A glutamate on one of this target's helices reached toward the binder with both a negative charge and a short stretch of hydrocarbon to lean on. The target was an acetyltransferase from Actinomycetes, and the binder a 63-residue helical miniprotein. All structures and outcomes here came from computer models judged at the interface, and none was measured.

Target sequence: MMRDLTVFPAAAGDGDVVGEIHAESWKAAYAGFFAPRFFAEAVRHRRGKWHDVLAAAGSPGGDTEGDPGGDTGGDTGGDTGGTVLLAAAGGRPLAFSYFGSAPAAPESAEIFGFYAHPAGWGSGVAGALMTATLDEMRESGVRRVHLWTLRDTPRSRRFYAKCGFAESGEVRDHDFGDGHPITQVEYALTLR

Starting binder: MSYLINRLRALVRGRRPKEEVKKFLRKVPKENREALIRWLEKQAKKYPPLKEELEEYIEVLRR

Predicted starting complex, target first:
Amino acid sequence: MMRDLTVFPAAAGDGDVVGEIHAESWKAAYAGFFAPRFFAEAVRHRRGKWHDVLAAAGSPGGDTEGDPGGDTGGDTGGDTGGTVLLAAAGGRPLAFSYFGSAPAAPESAEIFGFYAHPAGWGSGVAGALMTATLDEMRESGVRRVHLWTLRDTPRSRRFYAKCGFAESGEVRDHDFGDGHPITQVEYALTLR
Amino acid sequence: MSYLINRLRALVRGRRPKEEVKKFLRKVPKENREALIRWLEKQAKKYPPLKEELEEYIEVLRR
């Protein structure tokens, strides 16, 4: 079947669409990392959080490189004013990226989230989304992009490597809110 | 000029309300408008679902 892939910035009304992708991708990929009750709450939170994120995107009140400072517990430092792109296959949104400035270094950006709905795995939607994400960053003058992924997610790590990222050598433990930190590894890419 | 393009990029990428974007565009000095129009034309080709919205912005810049 021939695929029709499109990528575009998420509209303010797309909170439920982004939330479904986030929740379903988490359910498919991360259930084994958490106790079931915590995981159910974590998925519910990720399903519901995107209306506020989209409302803040590009806000003039906090547009110092798209970081207006509306942080809540568990959010990355680029939550407010960051960009959300959607990628659709056959008109169905099946992946999203969420990215913004990295506060620690000039000309640096972070991908805070990169998720594909399980129905979109193997469709090319994730690849098209990453191409557009990196292009947006390049156009903004970004020279270095990084992301953190769970160490024990080989599918995700292979995907990032295929996209040109390499492990930076940095490792951290991240507590998702259940008191049991999980190891993350940093992947980085220099943009030309 | 890079300030103006960067500000418009943030507004478009963040899908800010049309009237907020149009308010910004009405304040752009006349001599700077053609560069923004060209940038918006590129975005409309890059992101087809935004084409109608971005053409409204081009119209504001052209008066």

That glutamate, Glu136, shared its helix with the target's Glu139 and Ser140. The site also took in a strand carrying Val7, Phe8 and Pro9, and a helix end and loop running from Ala55 to Ser59. Each mutant was made from the best design so far and compared with it.

## Mutant 1: Tyr47Ile

Predicted affinity for the Tyr47Ile mutant fell sharply. The binder's Tyr47, in a loop, had rested against the target's Val7, Phe8, Pro9 and Glu136 and hydrogen-bonded to that glutamate. Isoleucine gave no reliable model of the complex. It is hydrophobic, but probably could not replace a broad ring with a polar tip.

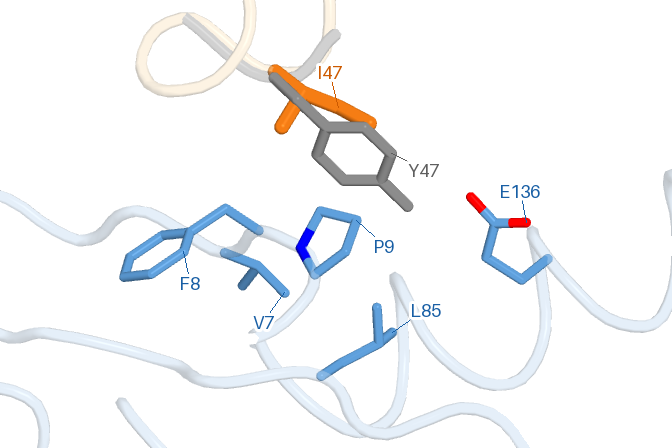
Tyr47Ile laid onto the earlier pose near Val7, Phe8, Pro9 and Glu136, with the old side chain gray, the new one orange and target residues blue. The close-ups each come from a single predicted structure, whose polar contacts are dashed; only those that persist from model to model count as bonds in the text.

## Mutant 2: Arg16Tyr

When it came to Arg16Tyr, modelled binding got much worse. From a binder loop, Arg16 had hydrogen-bonded to the backbone of the target's Ala55 and Ala57 and lain against Gly58 and Ser59. With tyrosine, the binder's placement became uncertain. Arginine can donate hydrogen bonds to several backbone carbonyls at once, which a lone hydroxyl is unlikely to match.

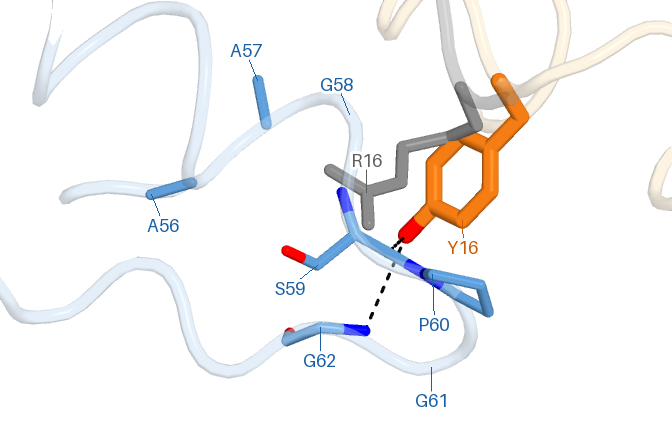
Arg16Tyr beside the target's Ala57, Gly58 and Ser59.

## Mutant 3: Gly14Met

With Gly14Met, the binder was predicted to rank below the best design so far. Gly14, in its first helix, had only grazed the target's Leu54, Ala57 and Gly58, and the mutant had no dependable bound model. A side chain here may crowd the target or disturb a backbone shape that glycine allows.

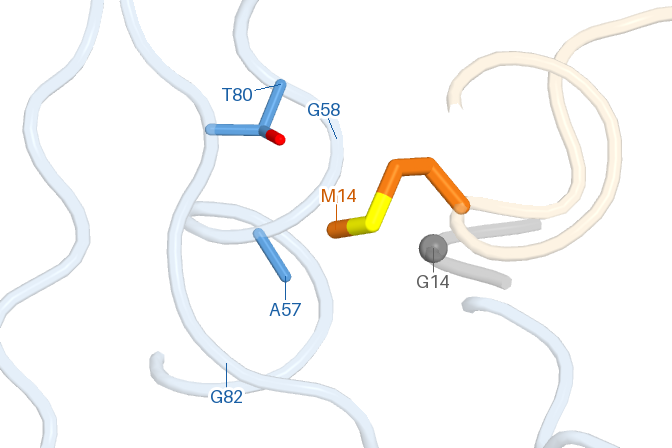
Gly14Met near the target's Ala57 and Gly58.

## Mutant 4: Ala10His

Predicted affinity for Ala10His stayed about the same. Alanine and histidine alike, on the binder's first helix, just brushed the target's Gly58. There seemed to be room for the ring but little for it to grip, and the mutation was not kept.

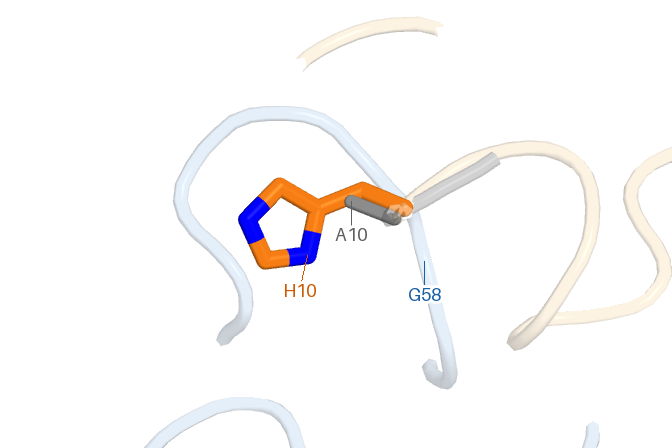
Ala10His with the target's Gly58.

## Mutant 5: Arg13Tyr

Modelled binding got far worse with Arg13Tyr. On the binder's first helix, Arg13 had formed a salt bridge with the target's Glu136, hydrogen-bonded to Thr83 and Ser140, and leaned on Thr83. The tyrosine mutant could not be placed with confidence, perhaps because a large, rigid ring fitted poorly where a flexible chain had been.

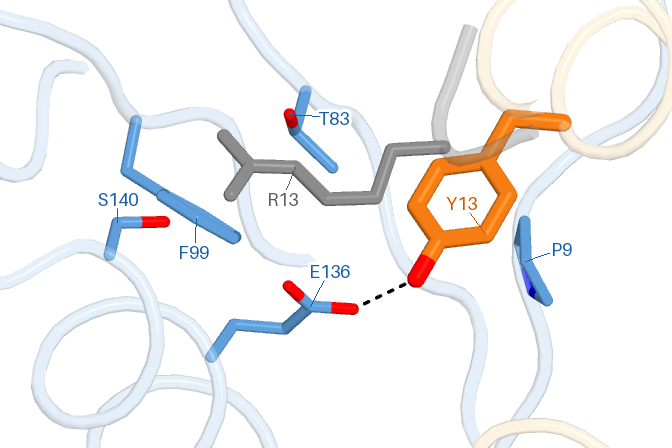
Arg13Tyr among the target's Thr83, Glu136 and Ser140.

## Mutant 6: Lys46Val

Lys46Val left the binder likely ranking below the best design so far. Lys46, on the third helix, had made salt bridges with the target's Asp135, Glu136 and Glu139. Valine yielded no trustworthy pose. Short and uncharged, it presumably had nothing to offer this acidic patch.

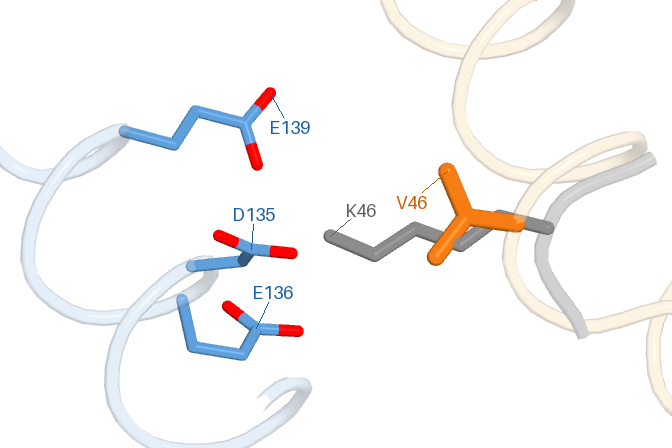
Lys46Val facing the target's Asp135, Glu136 and Glu139.

## Mutant 7: Arg16His

Predicted affinity for Arg16His dropped steeply. No convincing complex emerged to replace the binder arginine's hold on the target backbone at Ala55 and Ala57. Histidine can donate a hydrogen bond, but it is shorter and usually neutral. Taken with the tyrosine result, this suggested a need for arginine's reach and spread of donors.

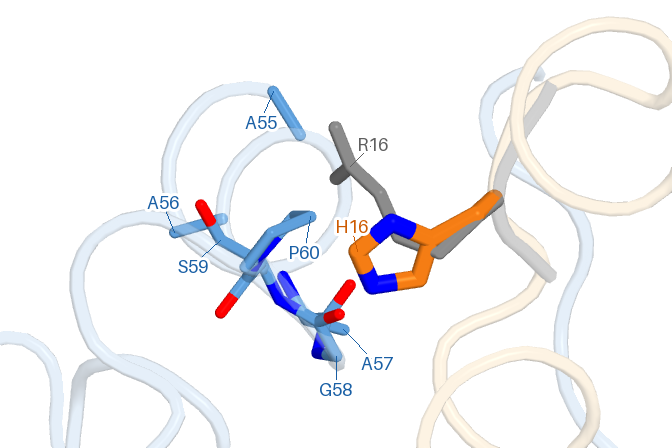
Arg16His laid onto the earlier pose, beside target residues Ala55 to Pro60.

## Mutant 8: Arg13His

As for Arg13His, computed binding got worse, though less severely than with tyrosine. The binder's Arg13 had engaged the target's Thr83, Glu136 and Ser140, whereas histidine left the pose unresolved. A flat ring again seemed an awkward shape for this spot.

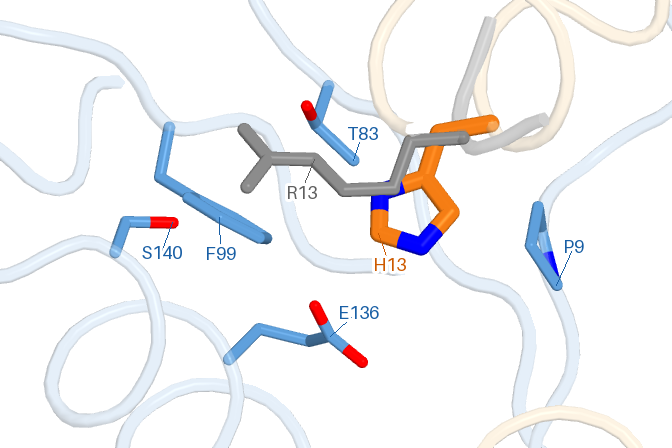
Arg13His near the target's Thr83, Glu136 and Ser140.

## Mutant 9: Tyr47Lys

With Tyr47Lys, the binder was expected to rank far below the best design so far, and it had no credible pose. Lysine could in principle pair with the target's Glu136, as the tyrosine hydroxyl had. However, its thin chain would be a poor substitute for a ring covering the target's Val7, Phe8 and Pro9.

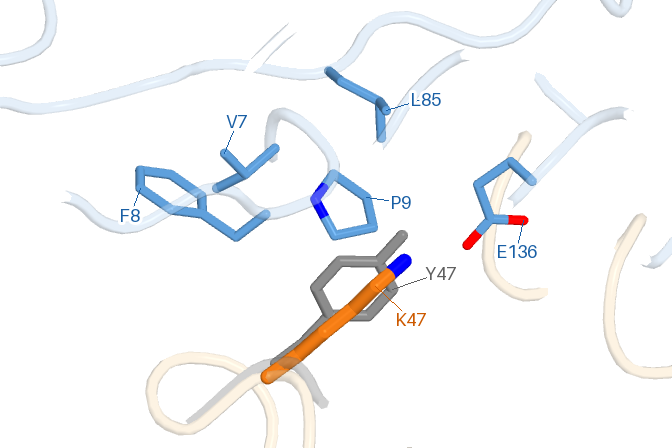
Tyr47Lys laid onto the earlier pose, by the target's Val7, Phe8, Pro9 and Glu136.

## Mutant 10: Leu11Met

Predicted affinity for Leu11Met went up. Both residues, on the binder's first helix, only skimmed the target's Gly58, so the contacts did not explain the gain. Flexible methionine may have settled more easily at the edge of the interface. This mutant became the best design so far.

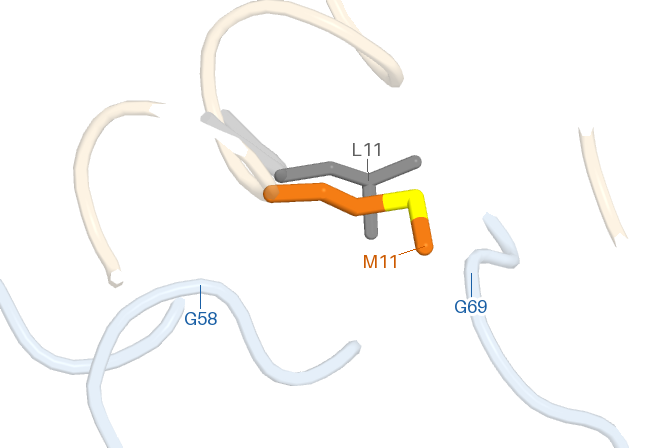
Leu11Met with the target's Gly58 and Gly69.

## Mutant 11: Arg9Asn

When it came to Arg9Asn, modelled binding got much worse. In the Leu11Met design, the first-helix Arg9 had rested on the target's Glu139, and at the start it had hydrogen-bonded to that residue's backbone. Asparagine produced no reliable pose. It probably lacked the length and positive charge that suited this acidic helix.

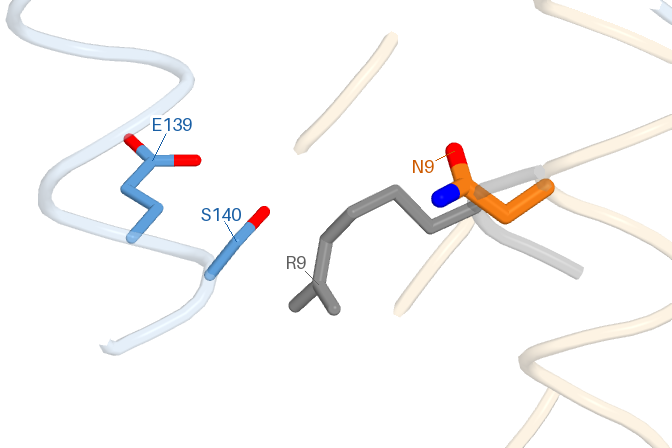
Arg9Asn near the target's Glu139 and Ser140.

## Mutant 12: Arg13Leu

Arg13Leu likely ranked above the best design so far, and was carried forward alongside Leu11Met. Leucine gave up arginine's salt bridge to the target's Glu136 and its hydrogen bonds to Thr83 and Ser140, but still packed against Thr83 and Glu136. Elsewhere, the binder's Arg9 came to rest on the target's Ser140, while its Arg16 lost a hydrogen bond to the target's Ser59.

The charge at position 13 was thus dispensable in the models. Leucine may have fitted the nonpolar parts of these target side chains better than either ring, without the cost of stripping water from a charged group.

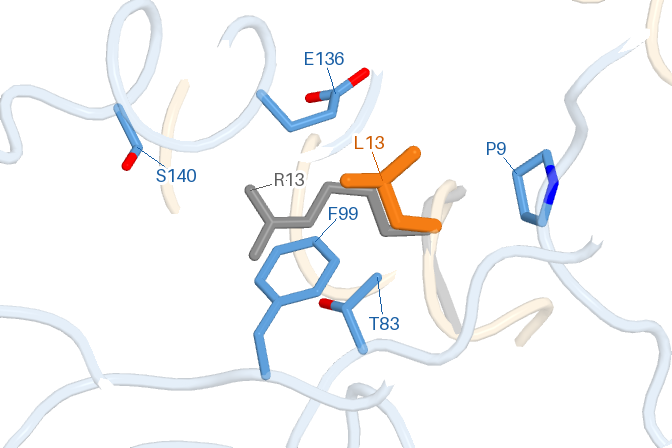
Arg13Leu among the target's Thr83, Glu136 and Ser140.

## Mutant 13: Gln43His

Predicted affinity for Gln43His went down. Gln43, on the binder's third helix, had made only glancing contact with the target's Glu136 and Glu139, whereas histidine hydrogen-bonded to Glu136. The contacts left the decline unexplained, a reminder that a new hydrogen bond need not be a net gain.

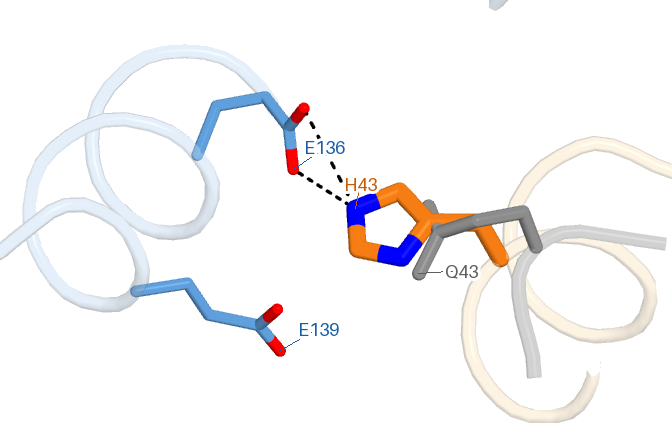
Gln43His beside the target's Glu136 and Glu139.

## Mutant 14: Arg9Gln

Computed binding got far worse with Arg9Gln. The binder's Arg9 had hydrogen-bonded to the backbone of the target's Glu139 and packed on Ser140. Glutamine instead hydrogen-bonded to the target's Glu136 and Ser140. As with asparagine, a neutral amide apparently could not stand in for a long, positive side chain.

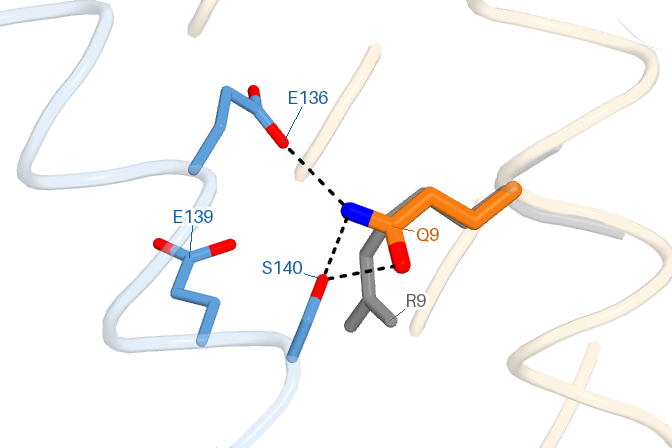
Arg9Gln with the target's Glu136, Glu139 and Ser140.

## Mutant 15: Glu53Ala

With Glu53Ala, the binder was predicted to rank above the best design so far, and the mutation joined Leu11Met and Arg13Leu. Neither residue at this fourth-helix position kept a steady contact with the target, but the first helix's contacts shifted. Its Asn6 gained a hydrogen bond to the backbone of the target's Ser140, and its Arg9 packed on Glu139. Its Arg7 lost a hydrogen bond to the target's Gly58 backbone and its contact with Pro60.

The effect was presumably indirect. Alanine favors helices, and removing a negative charge might ease the approach to an acidic site.

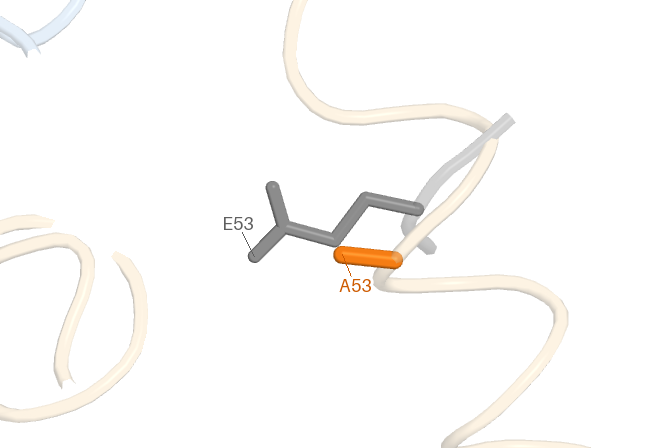
Glu53Ala, with no target residue close enough to be drawn.

## Mutant 16: Gly14Ala

Predicted affinity for Gly14Ala declined. The binder's glycine had lightly touched the target's Ala57 and Gly58, and alanine packed against Ala57. However, the binder lost the hydrogen bond from Asn6 to the target's Ser140 and the packing of Arg9 on the target's Glu139. In keeping with the methionine result, even a methyl group may have been enough to unseat the helix.

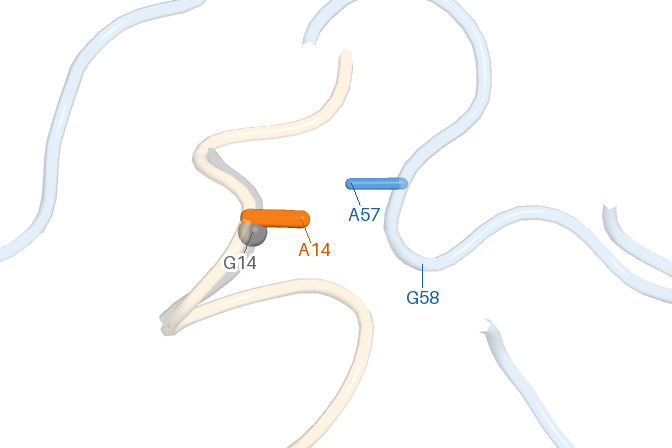
Gly14Ala next to the target's Ala57 and Gly58.

## Mutant 17: Arg7Thr

As for Arg7Thr, modelled binding got worse. The binder's Arg7 no longer had a lasting target contact, and threonine made none, yet neighboring Asn6 lost its hydrogen bond to the backbone of the target's Ser140. Threonine, branched close to the backbone, may have unsettled the first helix, and the lost charge could also have mattered.

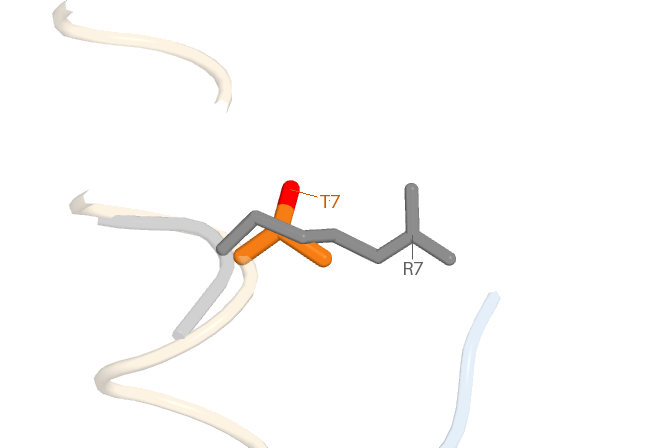
Arg7Thr, with no target residue near enough to show.

## Mutant 18: Leu36Met

Leu36Met likely ranked alongside the best design so far. Neither side chain, on the binder's third helix, steadily touched the target. An exchange of similar hydrophobic residues away from the interface would be expected to matter little, and leucine was retained.

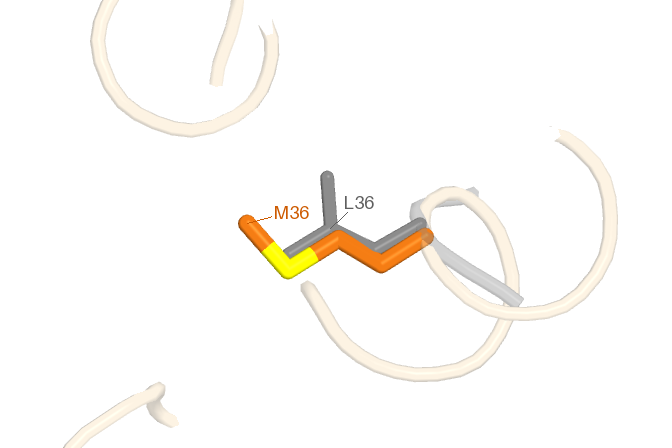
Leu36Met, with no target residue within drawing distance.

## What the predictions favored

The best design overall carried Leu11Met, Arg13Leu and Glu53Ala. It had a confidently modelled interface and was predicted to bind far better than the starting design.

Final binder: MSYLINRLRAMVLGRRPKEEVKKFLRKVPKENREALIRWLEKQAKKYPPLKEALEEYIEVLRR

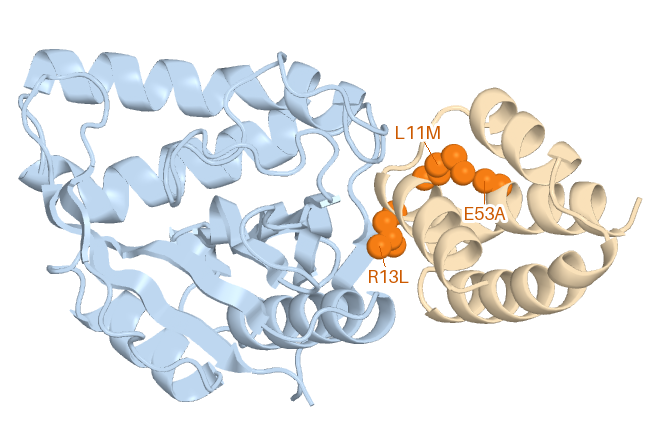
The final complex, with the target pale blue, the binder pale orange and the side chains at positions 11, 13 and 53 as orange spheres.

Against the target's acidic helix, the predictions favored long, positive side chains: Arg9 at Glu139 and Ser140, and Lys46 pairing with Glu136 and Glu139. The binder's Asn6 added a hydrogen bond to the Ser140 backbone. At binder position 13, between the target's Thr83 and Glu136, they preferred a compact hydrophobic leucine to arginine, and either to a ring.

Along the target's strand, they favored Tyr47, with its ring on Val7, Phe8 and Pro9 and its hydroxyl at Glu136. The binder's Arg15, Pro49 and Leu50 also contacted this stretch, though they were never varied. The target backbone at Ala55 and Ala57 was best served by Arg16.

Beyond these anchors, the models favored Met11 and Ala53 and retaining Arg7 and Gln43. They disfavored neutral amides at binder position 9, rings at 13 or 16, valine at 46, isoleucine or lysine at 47, and even a small side chain in place of Gly14.